# Mutations at the interface of a designed minibinder

The target is a polymerase beta nucleotidyltransferase domain-containing protein from Candidatus Aerophobetes.

Target sequence: MERPSLNIYDREKRQSRMPIRKELKRYDLQFVREKLSPFFTKSRVILAYLFGSQVKGEIGPMSDIDIAVLWNKDEKEKLKKSLLLQSQIKERLCAEYIEVGSLNDQTLSFCYNVIKDGICIFGKEKDRVEYETSILNEYLDFSYLAEEYNRAFSQAIRKEK

Starting binder sequence: MSRAARLRRIGLRAIVVAVIMLRYAERAARGDVDADEEEVREVSEFFSEQFREIFDAYPSVLAEP

Folding the sequences together gives this model.
């Protein structure tokens, strides 16, 4: 008597689907770096960061993925190239939701938060330390100027009595 | 900008360089840095140049009349 067991039936169905789905859901940081680097190189991205509300850990096709890229200053079509990268990365990772944004077009606070909380996944280390130093210096200069303005404002208010 | 404010600003730049150096060390500890000898030298030269500029600027501000 050959009665197909629920385990046999389930194993074949799970095995044909589960290895593909589990493998797609089990991205790690090294895997993402290897899969995405060719797109960043071909597009001439200088640096790329993984950031956002996602925990620094496994990234799967059903996860939200936020990527911030730094373009060369002379790049003329940053928005269009960022959207193209977004489409290519969605396809490569089989991920349902991917956002790729340009660091060049973001506020100082956004860039500061990306380098503070994000993970650099592409680029030369010299380029990274140069960029991050520049952003931090700029951010501290902004905070210093804001502090000076607040001090002058507070003095004016006190004199008004 | 007052002399004191300029000196403070130079000091804050030194803090920035130190923070970036610590972040580099943290990346290396996690295995996130796969740099060869040339890249390590380039990064080290960048840090050295940053500190040289800071140390040159600080006494220059102090020496102003």
């Amino acid at each position: 008597m050959e009665r197909p067991s629920l385990n046999i039936y389930d194993r074949e169905k799970r095995q044909s689907r589960m290895p593909i789905r589990k493998e797609l859901k089990r991205y790690d940081l090294q895997f993402v770096r290897e899969k995405l680097s060719p797109f960043f190189t071909k597009s001439r991205v200088i640096l790329a960061y993984l950031f956002g509300s996602q925990v620094k850990g496994e990234i799967g096709p059903m996860s939200d993925i936020d990527i911030a890229v730094l373009w060369n200053k002379d790049e003329k079509e940053k928005l269009k190239k960022s959207l193209l990268l977004q489409s290519q990365i969605k396809e490569r990772l089989c991920a349902e939701y991917i956002e790729v944004g340009s660091l060049n077009d973001q506020t100082l606070s956004f860039c500061y938060n990306v380098i503070k909380d994000g993970i650099c996944i592409f680029g030369k280390e010299k380029d990274r330390v140069e960029y991050e130093t520049s952003i931090l210096n700029e951010y501290l200069d902004f905070s210093y100027l804001a502090e000076e303005y607040n001090r002058a404002f507070s003095q004016a208010i006190r004199k008004e009595k | 900008m007052s002399r004191a404010a300029r000196l403070r600003r130079i000091g804050l730049r030194a803090i920035v360089v130190a923070v970036i150096m610590l972040r580099y060390a943290e990346r290396a500890a996690r295995g996130d840095v796969d740099a060869d000898e040339e890249e390590v030298r380039e990064v080290s030269e960048f840090f050295s140049e940053q500190f040289r500029e800071i140390f040159d600027a600080y006494p220059s501000v102090l020496a102003e009349p």

All structures here are computed models, and every binding outcome is a prediction drawn from them, not a measurement.

1. With Val16→Asn and Tyr24→Leu, both in its first helix, the binder is expected to bind less tightly than the starting design. Val16 rests against target Thr133, Leu136 and Asn137; asparagine loses Thr133 and hydrogen-bonds to the other two. Leu24 keeps tyrosine's contact with target Glu125. Burying a polar amide may be costly, but either mutation could be responsible.

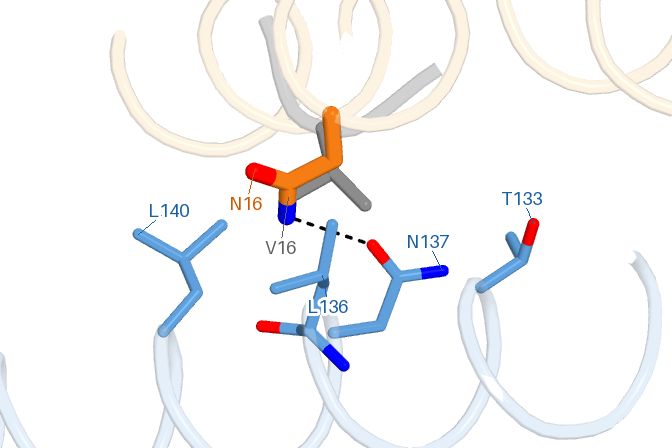
Val16→Asn beside target Thr133, Leu136, Asn137 and Leu140, with the old side chain gray, the new one orange and target residues blue. Here and below, any dashes link polar atoms that lie close in one sampled model; the text counts only contacts that most of the models share.

2. The predicted outcome of Arg9→Lys, Val19→Ile and Phe47→Leu is a loss of binding. Lysine retains the salt bridge to target Asp141, and position 19 still only grazes target Leu136. In the binder's second helix, Leu47 hardly reaches target Val129, which phenylalanine covers, so lost hydrophobic contact is a plausible cause.

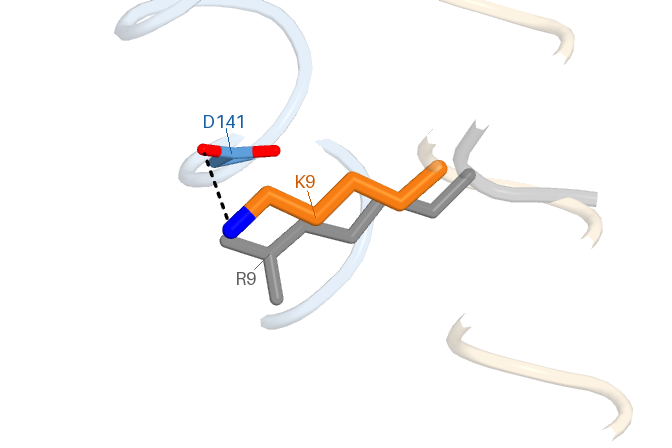
Arg9→Lys beside target Asp141.

3. Predicted binding under Arg8→Tyr, Arg13→His and Arg27→Gln is impaired. Tyr8 settles against target Tyr144, but His13 gives up the salt bridge to target Asp141. Gln27 trades a salt bridge with target Glu125 and a hydrogen bond to the target's Cys120 backbone for a hydrogen bond to target Arg128. The lost charge pairs probably outweigh the additions.

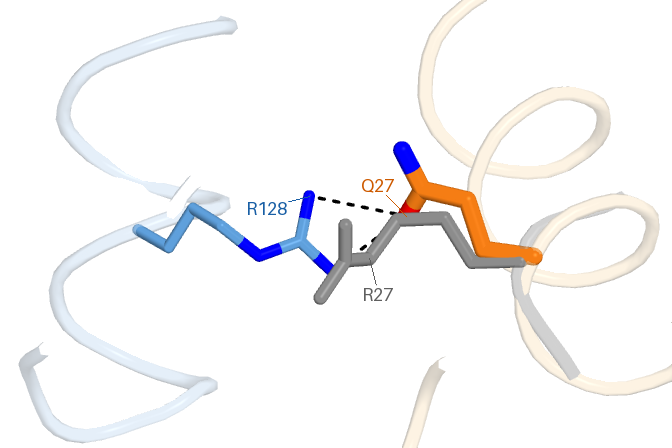
Arg27→Gln near target Arg128, with the old binder laid onto the new pose.

4. With Val16→Glu, the binder is expected to bind far less tightly. The mutant cannot be placed reliably on the target. A carboxylate is presumably poorly accommodated where valine lies against target Thr133, Leu136 and Asn137.

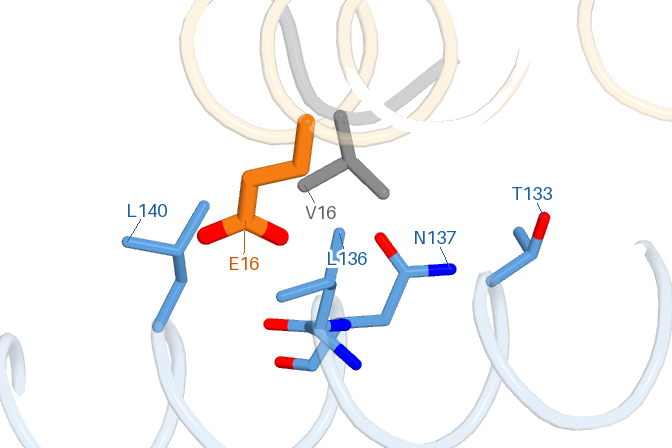
Val16→Glu, laid onto the earlier pose, beside target Thr133, Leu136, Asn137 and Leu140.

5. The outcome of Ala5→Tyr and Phe46→Tyr is no real change in predicted binding. Tyr5 reaches target Leu145 as well as Tyr144, and Tyr46, like phenylalanine, covers target Val129, Glu130 and Thr133. Binder Asp32 loses its salt bridge to target Arg33. The pair appears tolerated, but the starting design remains the current lead.

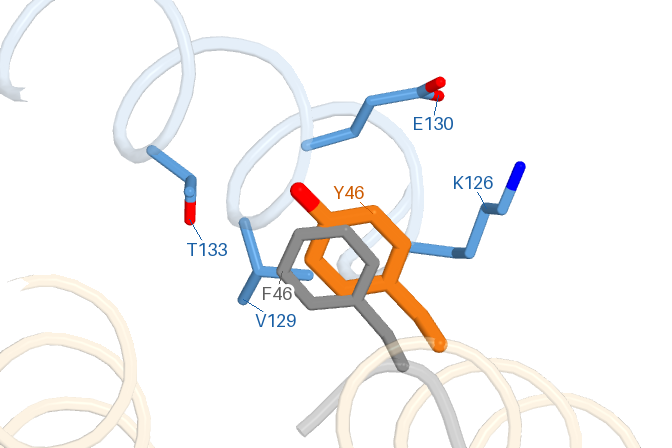
Phe46→Tyr beside target Lys126, Val129, Glu130 and Thr133.

6. Modelled binding under Arg8→Lys, Ile20→Gln and Arg27→Pro is severely impaired. Position 8 remains peripheral. Gln20 hydrogen-bonds to target Glu132 but abandons isoleucine's contacts with target Val129 and Thr133. Pro27 keeps none of arginine's interactions and, lacking a backbone NH, may also distort the first helix.

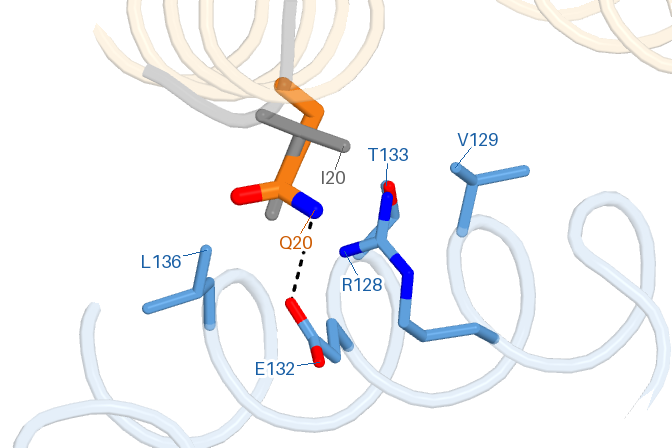
Ile20→Gln beside target Arg128, Val129, Glu132, Thr133 and Leu136.

7. With Tyr24→Asn and Asp32→Tyr, the binder is expected to bind more tightly. Asn24 exchanges contact with target Glu125 for a hydrogen bond to target Arg128. In the loop between the binder's helices, Tyr32 replaces the salt bridge to target Arg33 with packing against target Leu29 and Ile119. Covering these nonpolar residues may explain the gain, although neither mutation is isolated. This mutant becomes the current lead.

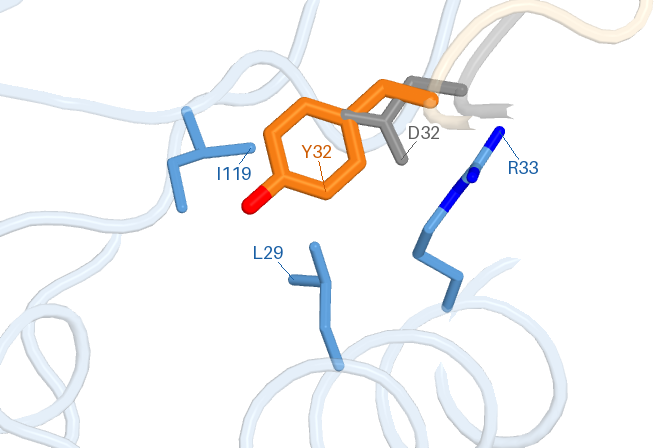
Asp32→Tyr beside target Leu29, Arg33 and Ile119.

8. The predicted outcome of Arg9→Tyr and Arg13→Met is a large loss of binding. No dependable binding mode emerges. In the current lead, Arg13 only brushes target Asn137, whereas Arg9 pairs with target Asp141, so removing the positive charge facing this aspartate is the likelier cause.

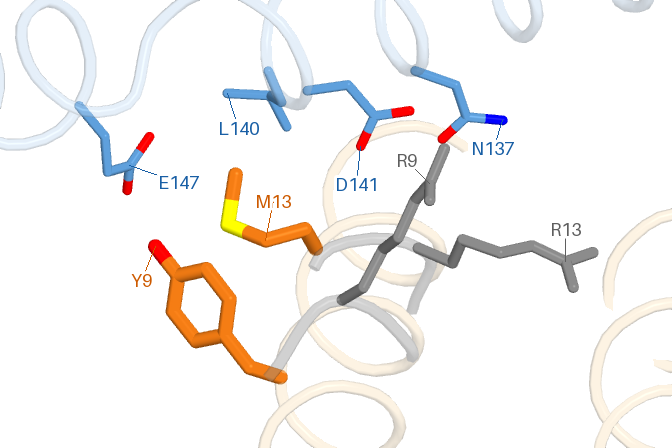
Arg9→Tyr and Arg13→Met, laid onto the earlier pose, near target Asn137, Leu140, Asp141 and Glu147.

9. Predicted binding under Phe46→Trp is impaired. Tryptophan keeps phenylalanine's contacts with target Val129, Glu130 and Thr133, reaches Lys126 and hydrogen-bonds to Glu130. These additions do not explain the loss; the larger ring may simply fit less comfortably.

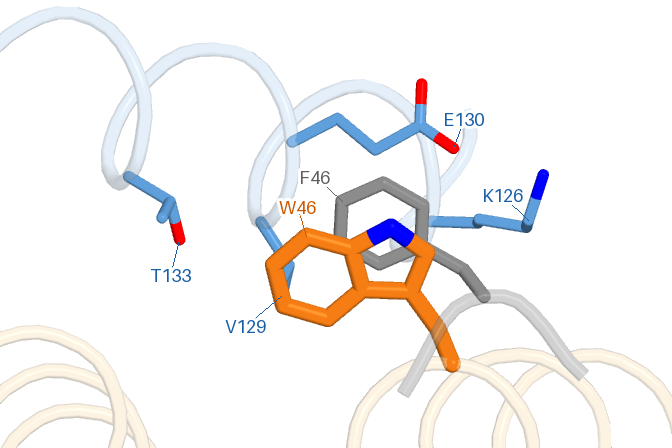
Phe46→Trp beside target Lys126, Val129, Glu130 and Thr133.

10. With Val16→Ile, the binder is expected to bind far less tightly. Isoleucine keeps target Leu136 and Asn137 but swaps Thr133 for Leu140. Since it adds only a methylene group, this site seems to restrict size and shape as well as polarity.

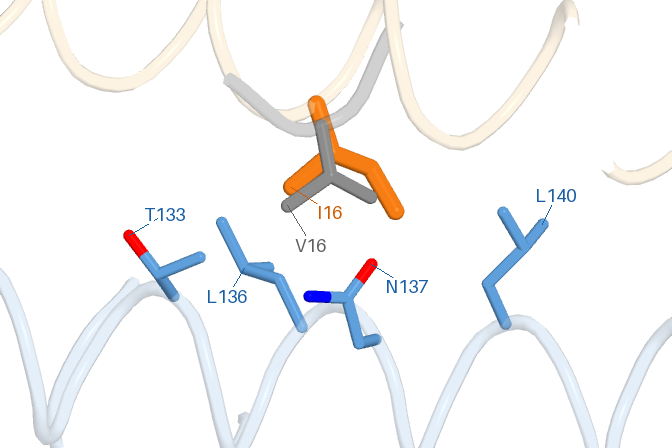
Val16→Ile beside target Thr133, Leu136, Asn137 and Leu140.

11. The outcome of Leu12→Phe and Arg27→Val is a large predicted loss of binding. The modelled complex becomes uncertain. Leu12 only skims target Leu140, and a ring there could crowd the interface. Valine at position 27 can neither pair with target Glu125 nor readily reach target Arg128, as arginine does.

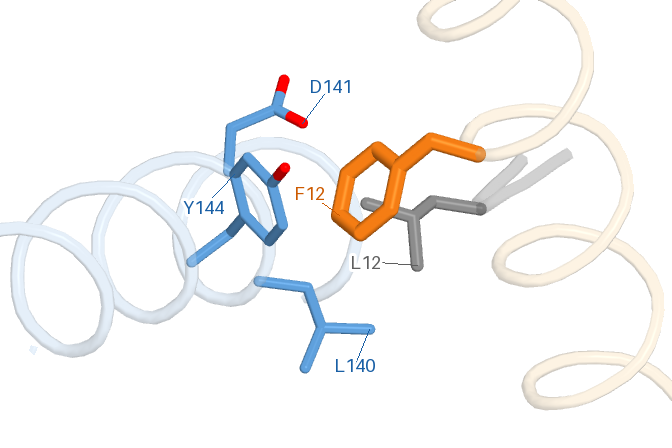
Leu12→Phe beside target Leu140, Asp141 and Tyr144.

12. Modelled binding under Arg23→Phe, Glu42→Pro and Phe46→Tyr is severely impaired. No reliable placement is found. Phenylalanine cannot make Arg23's hydrogen bond to the backbone of target Ile115, and proline may disrupt the second helix where Glu42 meets target Lys126. Tyr46, tolerated in mutant 5, is the least likely cause.

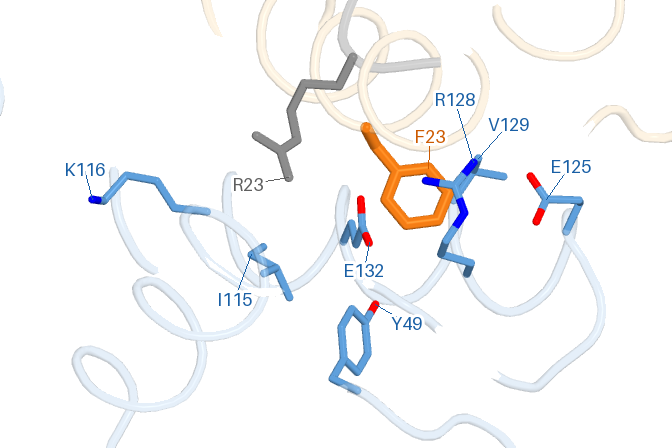
Arg23→Phe, laid onto the earlier pose, near target Ile115, Lys116, Arg128 and Glu132.

13. With Arg30→Gln and Glu42→Met, the binder is expected to bind less tightly. Position 30, late in the first helix, loses a marginal contact with target Arg26. Met42 still lies against target Lys126 but lacks glutamate's complementary charge, which may account for the loss.

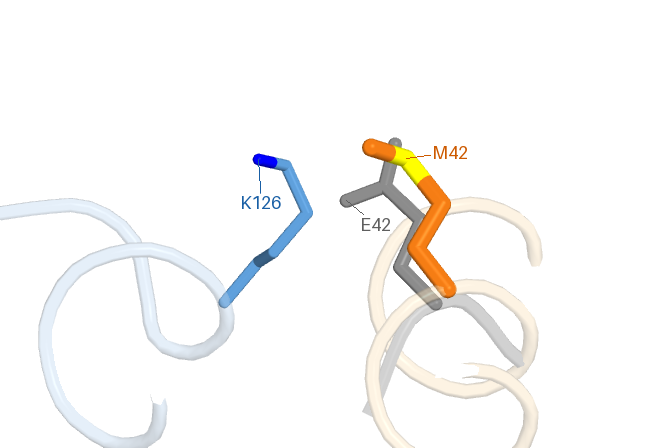
Glu42→Met beside target Lys126.

14. The predicted outcome of Arg23→Asn is a loss of binding. Arginine hydrogen-bonds to the backbone of target Ile115, whereas asparagine makes no lasting contact with the target. The position apparently needs reach as well as a hydrogen-bond donor.

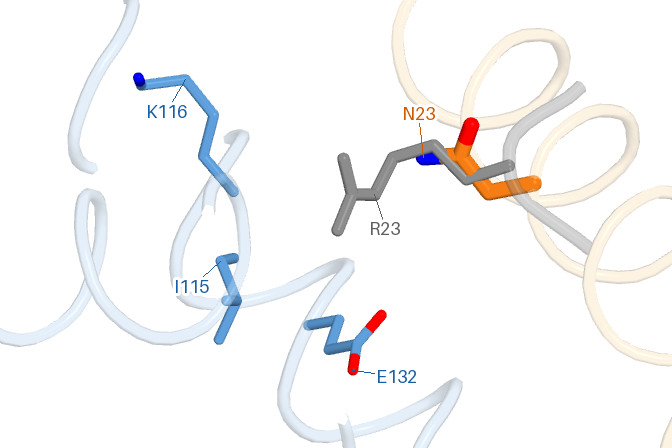
Arg23→Asn near target Ile115, Lys116 and Glu132.

15. Predicted binding under Arg13→Met, Arg27→His and Phe47→Tyr is severely impaired. The mutant has no well-defined position on the target. In the current lead, Arg13 and Phe47 make only glancing contacts, so suspicion falls on histidine, which is shorter than arginine, mostly uncharged and a poor partner for target Glu125.

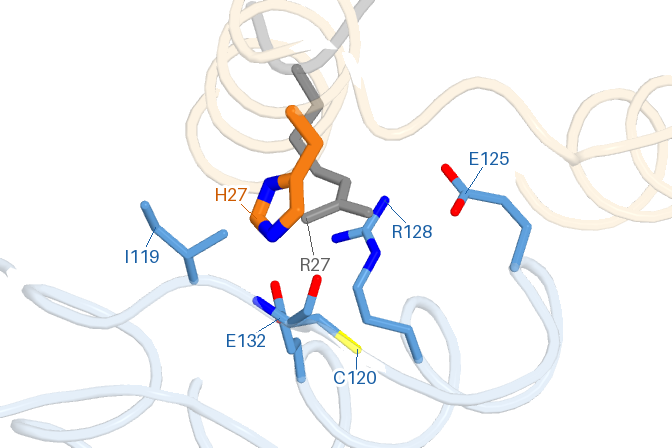
Arg27→His near target Ile119, Cys120, Glu125, Arg128 and Glu132.

16. With Ile20→Val, the binder is expected to bind more tightly. Valine keeps target Val129, releases Glu132 and Leu136, and gains Thr133. Binder Arg27 now lies against target Cys120, and binder Val33 and Glu39 against target Glu125, suggesting that the smaller hydrophobic side chain lets the binder settle closer. The mutation is carried into the current lead.

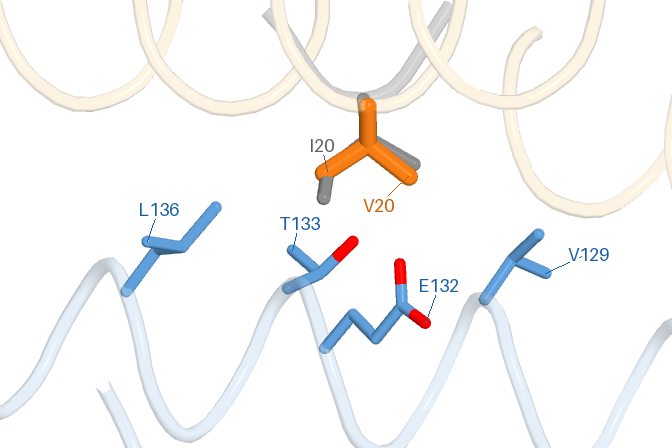
Ile20→Val beside target Val129, Glu132, Thr133 and Leu136.

17. The outcome of Asn24→Tyr, Val33→Ala and Val40→Ile is a predicted gain in binding. The restored Tyr24 trades the hydrogen bond to target Arg128 for contact with target Glu125, which Ala33 in the loop also touches. Ile40, like valine, stays clear of the target. The backbone of binder Gly31 gains a hydrogen bond to target Arg33, perhaps because the loop sits differently. No mutation can be credited individually, and all three enter the current lead.

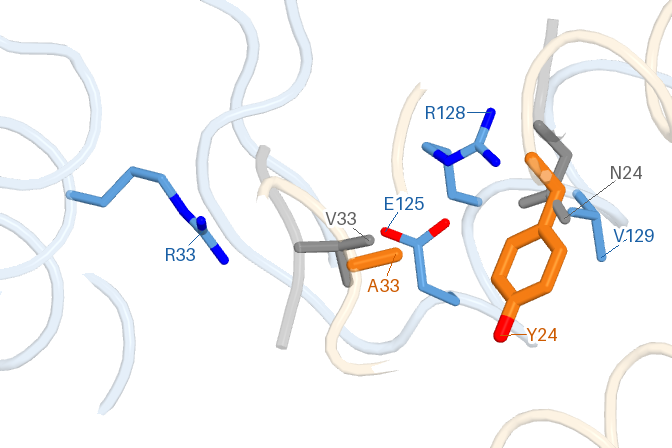
Asn24→Tyr and Val33→Ala near target Arg33, Glu125, Arg128 and Val129.

18. Modelled binding under Phe46→Trp, now made in the updated lead, is severely impaired. Both rings cover target Val129, Glu130 and Thr133, but binder Glu42 loses contact with target Lys126. Together with mutant 9, this suggests that tryptophan is too bulky here.

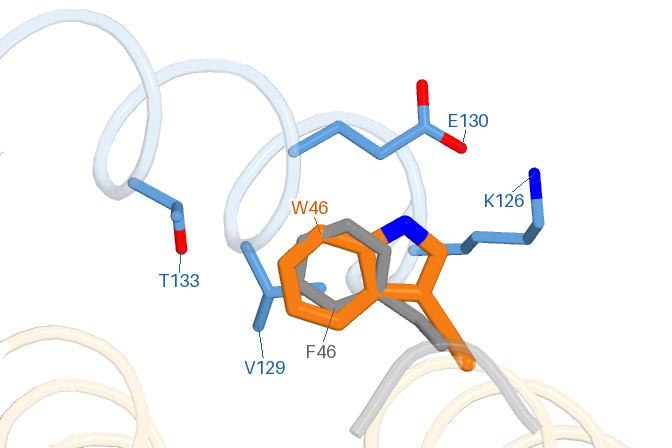
Phe46→Trp beside target Lys126, Val129, Glu130 and Thr133.

19. With Arg27→Val, Glu39→Arg and Phe47→Tyr, the binder is expected to bind far less tightly. No credible complex is obtained. Valine cannot reproduce Arg27's bonds to target Glu125 and Cys120. The other mutations reverse a charge beside target Glu125 and add a hydroxyl near target Val129, and either may contribute.

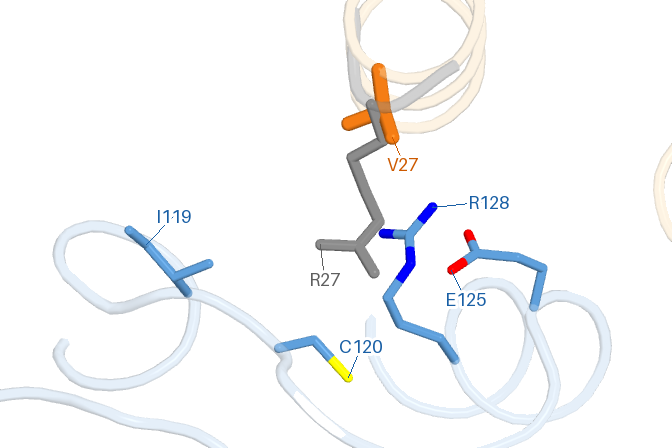
Arg27→Val, laid onto the earlier pose, near target Ile119, Cys120, Glu125 and Arg128.

The best design is mutant 17, which differs from the start by Ile20→Val, Asp32→Tyr, Val33→Ala and Val40→Ile. It is predicted to bind far better than the starting design, and its interface is modelled with confidence.

Final binder sequence: MSRAARLRRIGLRAIVVAVVMLRYAERAARGYADADEEEIREVSEFFSEQFREIFDAYPSVLAEP

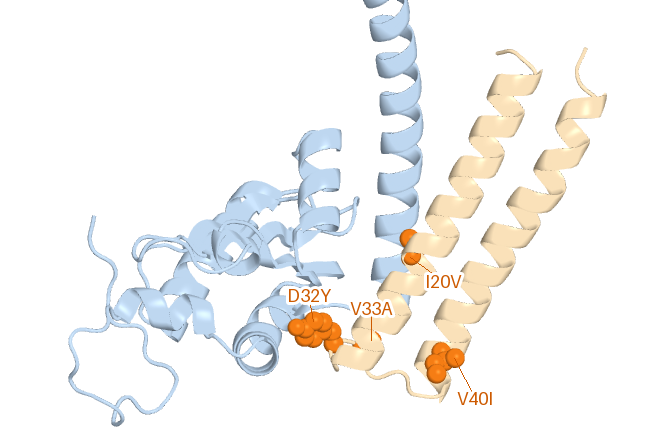
The final complex, with the target pale blue, the binder pale orange and side chains that differ from the start as orange spheres.

The predictions favor small hydrophobic side chains facing the target helix that carries Val129, Thr133 and Leu136. Valine suits binder positions 16 and 20, and even isoleucine does worse at each. Beside them, binder Phe46 and Phe47 cover target Val129. Tyrosine appears tolerable at position 46, whereas tryptophan is disfavored.

Around this core, the predictions favor long, positively charged side chains. Binder Arg9 pairs with target Asp141, Arg23 reaches target Glu132 and the Ile115 backbone, and Arg27 engages target Glu125 and the Cys120 backbone. Every mutant lacking Arg27 fares worse, though each also carries other mutations. The best model further places binder Glu42 against target Lys126, Tyr24 and Ala33 against target Glu125, and Tyr32 against target Leu29, with the loop backbone hydrogen-bonded to target Arg33.

On this evidence, a binder should avoid added bulk or polarity at positions 16 and 20, short or uncharged substitutes for these arginines, and probably proline within either helix. Additional contacts alone are not enough to improve predicted binding.